# Side-chain edits in a minibinder against Sm-like protein LSM1B

The target was Sm-like protein LSM1B from Pentapetalae.

Target sequence: MSWAGPEEIYLSTSLASYLDRKLLVLLRDGRKLMGTLRSFDQFANAVLEGACERVIVGEQYCDIPLGLYVIRGENVVLIGELDTEREELPPHMIRVSEAEIKRAQKVEREASELRGTMRKRMEFLDFD

Starting binder sequence: SIRIRSVEVVDGRILLIGVNGNRLEGYATLDRLEFLDRILREQNVPPSESGRRAYERLKREAQ

Backbone model:
Amino acid sequence: MSWAGPEEIYLSTSLASYLDRKLLVLLRDGRKLMGTLRSFDQFANAVLEGACERVIVGEQYCDIPLGLYVIRGENVVLIGELDTEREELPPHMIRVSEAEIKRAQKVEREASELRGTMRKRMEFLDFD
Amino acid sequence: SIRIRSVEVVDGRILLIGVNGNRLEGYATLDRLEFLDRILREQNVPPSESGRRAYERLKREAQ
Repeated sequence: MSWAGPEEIYLSTSLASYLDRKLLVLLRDGRKLMGTLRSFDQFANAVLEGACERVIVGEQYCDIPLGLYVIRGENVVLIGELDTEREELPPHMIRVSEAEIKRAQKVEREASELRGTMRKRMEFLDFD
Repeated sequence: SIRIRSVEVVDGRILLIGVNGNRLEGYATLDRLEFLDRILREQNVPPSESGRRAYERLKREAQ
């Protein structure tokens, strides 16, 4: 059951080509991480150096530093090399503090929950 | 969150292209395709036909 499945084997072979490169990683919980890949193992657990999470709420953003961060391979959805020259934010984006972006996230989450209730419909999965 | 231009599934691999040209990849699974479909809807990006076909194939194989 918890055998290293095809997705872990695929990810670990890909990680070798990303060693020492700055990566953009999408996790299962929706977080977007950036950082330099320094090591990985056969289960695709990976260590990012200088890692941060970019959080965007409306026109506000914050790159929350994480430092030396361990990613569990099972939580990785997508991975790719970050091209910092092509990673653009709209010119009106406002850099805010971690505390400010966390407050904005809470407000947005609460507003989203209220909108979902008022719309009477909460569909994530239309494939079925 | 990643601003998405397109998502395709080729040979069991997810290929995501961001609006600024970033390329992300991953192994296609039912839960990952469901997760990405939710993100596409949130961003008003058209559904991926190759993603839908891959999802239906994987779902049949899981039975």

All structures and binding outcomes below were predicted by a computational model, and none was measured.

## 1. Ile39Met

Ile39Met, in the binder's first helix, made the design more likely to bind than the starting sequence, by the model. Ile39 had no steady target contact, whereas methionine grazed target Leu26. Its longer, flexible side chain may have reached this hydrophobic surface more easily. The design became the template.

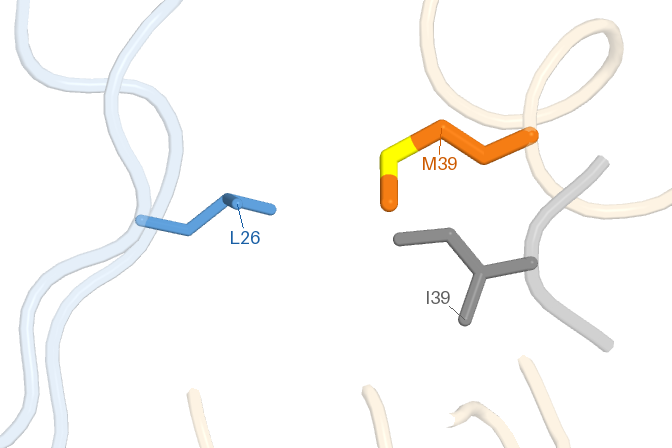
Ile39Met beside target Leu26, with the old side chain in gray, the new one in orange and the target in blue. Here and below, any dashes link polar atoms that lie close in one sampled model; the text counts only contacts that most of the models share.

## 2. Asp31Glu

With Asp31Glu in the same helix, binding was predicted to be more likely. Both acids formed a salt bridge with target Arg28, but after the edit binder Arg32 no longer lay close to that arginine. The extra methylene may have preserved the ion pair while easing repulsion. Glu31 joined Met39 in the template.

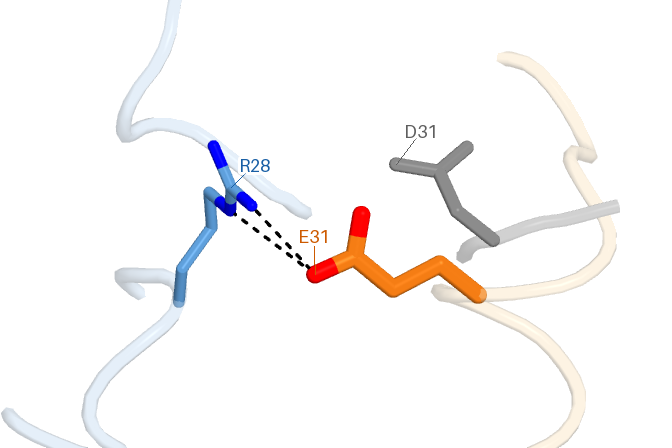
Asp31Glu with target Arg28.

## 3. Glu25Phe

The model rated Glu25Phe, in the binder's third strand, less likely to bind than the template. The backbone hydrogen bond with target Ile79 survived, but phenylalanine could not replace the carboxylate's hydrogen bonds to target Tyr10 and Tyr18. The binder also shifted, losing packing elsewhere against target Glu7, Tyr10 and Gly80. Glu25 was retained.

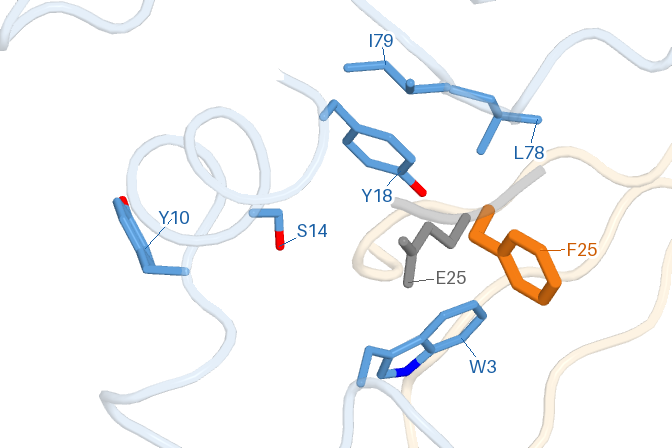
Glu25Phe with target Tyr10, Tyr18 and Ile79.

## 4. Tyr27Trp

Tyr27Trp, further along that strand, lowered the predicted likelihood of binding. Tyrosine had rested against target Glu7 and Tyr10, while tryptophan met only Tyr10. The binder moved, perhaps to accommodate the larger ring, and its Glu25 lost the hydrogen bond to target Tyr10. The edit was dropped.

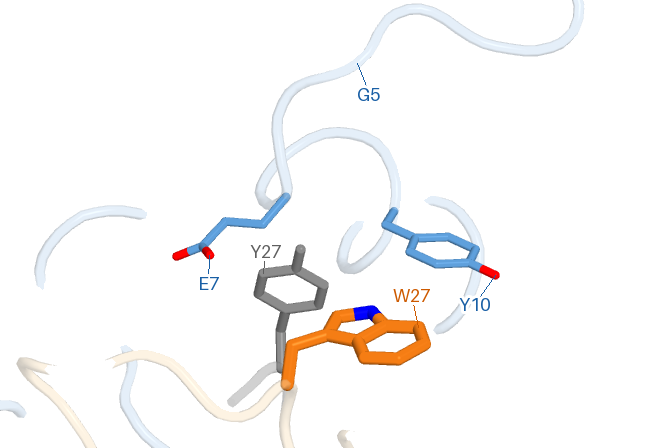
Tyr27Trp near target Glu7 and Tyr10.

## 5. Met39Tyr

The helix edit Met39Tyr left the design far less likely to bind, by the model. Where methionine had only brushed target Leu26, tyrosine packed against it and hydrogen-bonded to target Lys32. Target Leu24 gained contact with binder Ile2 and lost it with binder Asn22. These contacts did not explain so large a decline. Met39 stayed.

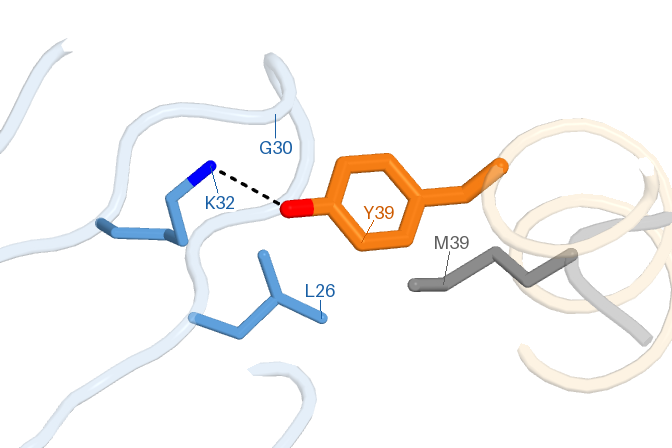
Met39Tyr with target Leu26, Gly30 and Lys32.

## 6. Glu25Leu

Binding was computed to be much less likely with the strand edit Glu25Leu. Glutamate had hydrogen-bonded to target Tyr10, Tyr18 and the Ile79 backbone, but the leucine design could not be placed reliably. Together with Glu25Phe, this suggested that hydrophobic side chains were ill suited beside the tyrosine hydroxyls. The template was unchanged.

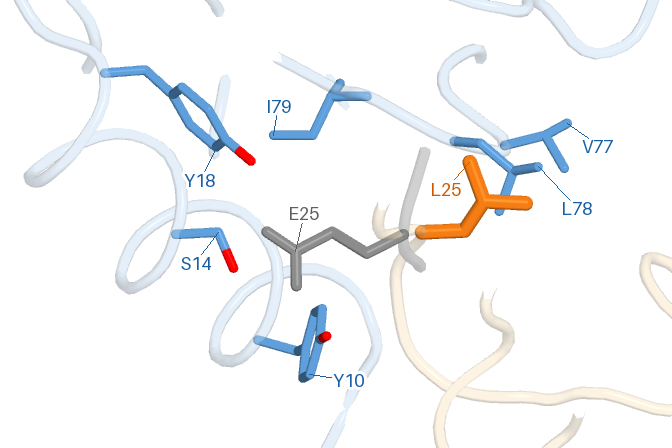
Glu25Leu laid onto the template's pose, near target Tyr10, Tyr18 and Ile79.

## 7. Leu24Phe

Leu24Phe, in the binder's third strand, was far less likely to bind in the prediction. Both side chains packed against target Leu24, Leu78, Ile79 and Gly80, but the binder shifted. Its Arg32 gained a salt bridge with target Glu7, while its Asn20 lost packing and a backbone hydrogen bond with target Arg86. The ring may have been too bulky for this patch, and leucine was kept.

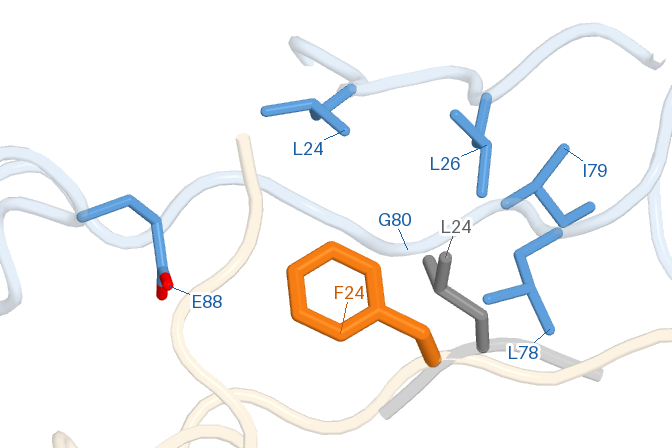
Binder Leu24Phe against target Leu24, Leu78, Ile79 and Gly80.

## 8. Arg32Ala

By the model, Arg32Ala in the first helix made binding far less likely. Arginine had packed against target Glu7 and Val77 and hydrogen-bonded to the backbone of target Val76. No dependable complex was obtained with alanine, which presumably lacked both the reach and the side-chain donors. The edit was discarded.

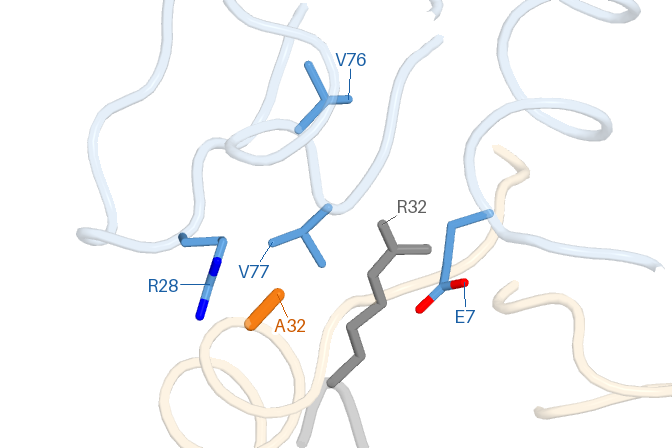
Arg32Ala laid onto the template's pose, with target Glu7, Arg28, Val76 and Val77.

## 9. Arg32Phe

A design carrying Arg32Phe was also predicted to be much less likely to bind. Its position on the target was uncertain, so no new contacts could be assigned. Bulk alone apparently could not stand in for arginine's charge and its hydrogen bond to target Val76. Arg32 remained.

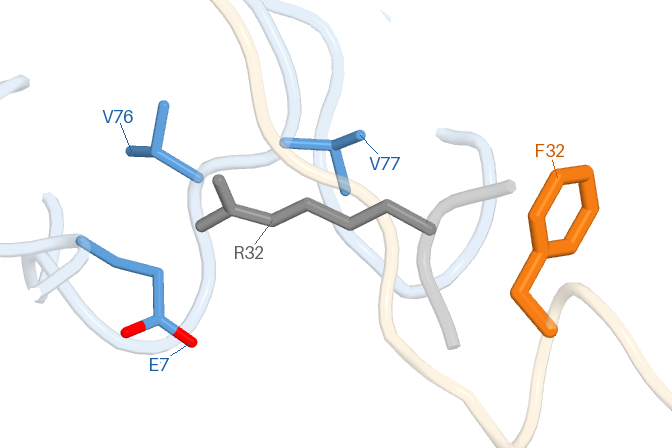
Arg32Phe laid onto the template's pose, with target Glu7, Val76 and Val77.

## 10. Tyr27Pro

The strand edit Tyr27Pro made the design more likely to bind, by the model. Proline kept tyrosine's packing against target Glu7 and Tyr10 and added Leu11 of the same helix. In the shifted complex, binder Arg32 gained a salt bridge with target Glu7 and a hydrogen bond to the target Val77 backbone, although it again approached target Arg28. Binder Leu24 lost contact with target Gly80. The compact ring may have allowed a closer fit that outweighed these costs. Pro27 entered the template.

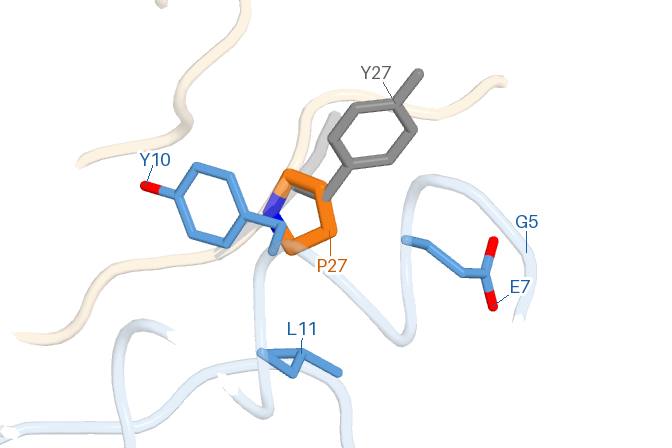
Tyr27Pro beside target Glu7, Tyr10 and Leu11.

## 11. Phe35Gly

The modelled likelihood of binding fell sharply with Phe35Gly in the first helix. Phenylalanine had covered target Leu26, Arg28 and Val77, whereas the glycine design had no trustworthy placement. Glycine removed the packing surface and may also have loosened the helix. It was not carried forward.

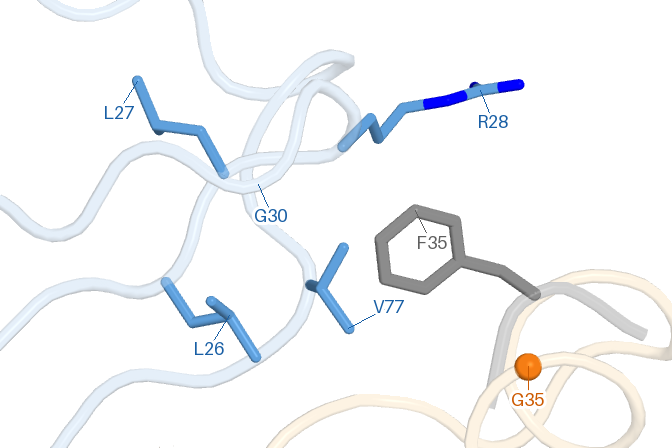
Phe35Gly with target Leu26, Arg28 and Val77.

## 12. Phe35Ile

Phe35Ile was about as likely to bind as the template, by the model. Of the ring's partners, isoleucine retained only target Arg28, but binder Met39 now packed against target Leu26, possibly compensating. A sizeable hydrophobic side chain thus seemed sufficient without being aromatic. The template kept Phe35.

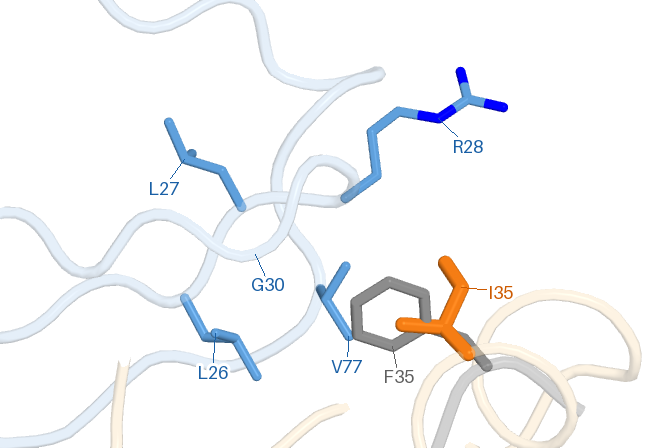
Phe35Ile with target Leu26, Arg28 and Val77.

## 13. Leu36Val

At the next helix position, Leu36Val made predicted binding less likely. Leucine had packed against target Leu78, which the shorter valine scarcely reached. Binder Asn20 also lost hydrogen bonds to target Arg86 and Glu87, although binder Gly21 gained one to Arg86. Reduced cover of Leu78 was a plausible cause, and Leu36 was retained.

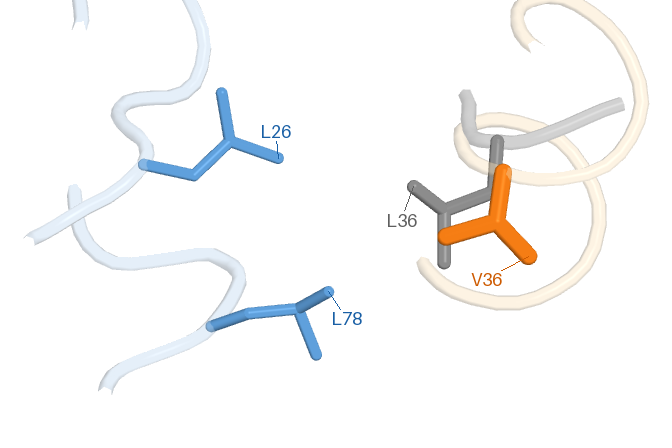
Leu36Val near target Leu26 and Leu78.

## 14. Asn20Asp

The model judged the loop edit Asn20Asp less likely to bind. Asparagine had hydrogen-bonded to target Arg86 and Glu87. Aspartate instead formed salt bridges with target Lys32 and Arg54 and packed against target Ile56. Exchanging an amide donor for a negative charge probably disfavored the original site beside Glu87. Asn20 stayed.

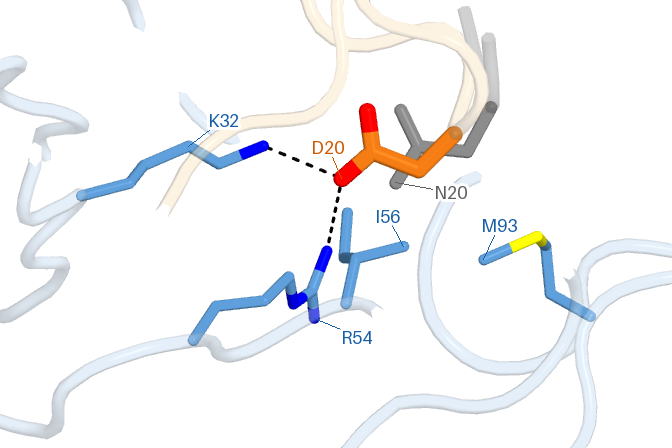
Asn20Asp with the old binder laid onto the new pose, near target Lys32, Arg54 and Ile56.

## 15. Leu24Ile

With Leu24Ile in the binder's third strand, binding was far less likely, by the model. Isoleucine kept leucine's contacts with target Leu24, Leu78 and Ile79 and added target Leu26 and Gly80, so lost packing did not explain the result. As with phenylalanine here, the binder shifted, suggesting that leucine's particular shape mattered. The edit was set aside.

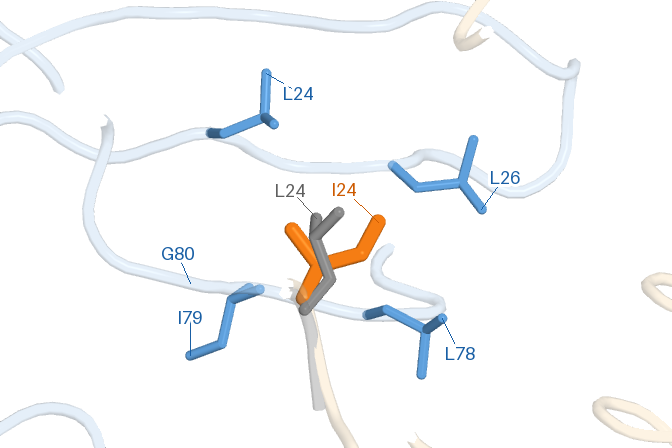
Binder Leu24Ile against target Leu24, Leu26, Leu78, Ile79 and Gly80.

## 16. Asn22His

Asn22His, in the same strand, left the predicted likelihood of binding essentially unchanged. Histidine preserved asparagine's packing against target Leu24 and Arg86 and its hydrogen bond to target Glu87. It added packing against target Leu82, Asp83 and Glu87 and a hydrogen bond to the Asp83 backbone, without evident benefit. The template kept Asn22.

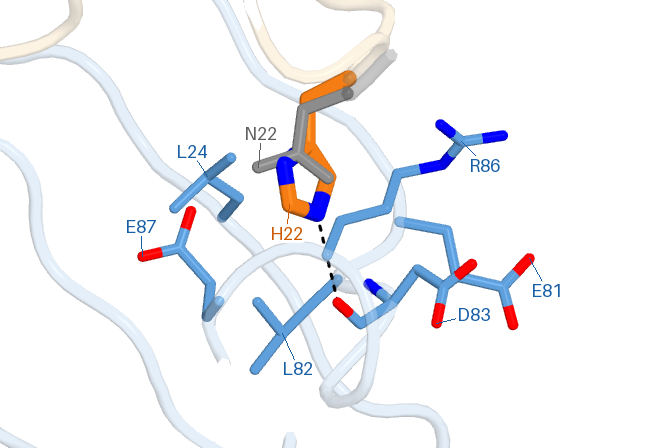
Asn22His with target Leu24, Leu82, Asp83, Arg86 and Glu87.

## Final design and target preferences

The best design combined Tyr27Pro, Asp31Glu and Ile39Met and was far more likely to bind than the starting sequence, by the model. Its interface was predicted with confidence.

Final binder sequence: SIRIRSVEVVDGRILLIGVNGNRLEGPATLERLEFLDRMLREQNVPPSESGRRAYERLKREAQ

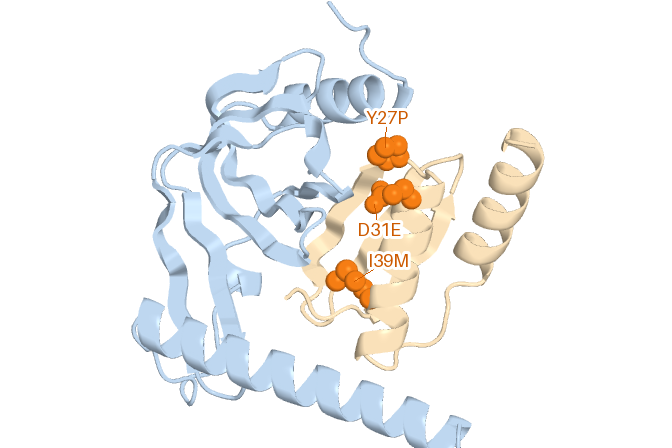
The final complex, with the target in pale blue, the binder in pale orange and the side chains changed from the start as orange spheres.

The predictions favored a hydrophobic center over the target's strands. Binder Ile14, Leu16, Leu24 and Leu36 surrounded target Leu78, while the binder's Glu25 backbone paired with target Ile79. Leucine was preferred at binder positions 24 and 36, phenylalanine or isoleucine at 35, methionine at 39, and compact proline at 27 against the target's helix.

Around this center, they favored polar binder residues: Glu31 facing target Arg28, Arg32 reaching target Glu7 and the Val76 and Val77 backbone, and Asn20 with asparagine or histidine at 22 beside target Arg86 and Glu87. Glutamate was preferred at binder position 25, although its hydrogen bonds to the target's tyrosines were absent from the final complex.

On the binder, the predictions argued against phenylalanine or isoleucine at 24, hydrophobic replacements at 25 or 32, tryptophan at 27, glycine at 35, valine at 36, tyrosine at 39 and aspartate at 20. Additional contacts alone did not reliably make modelled binding more likely.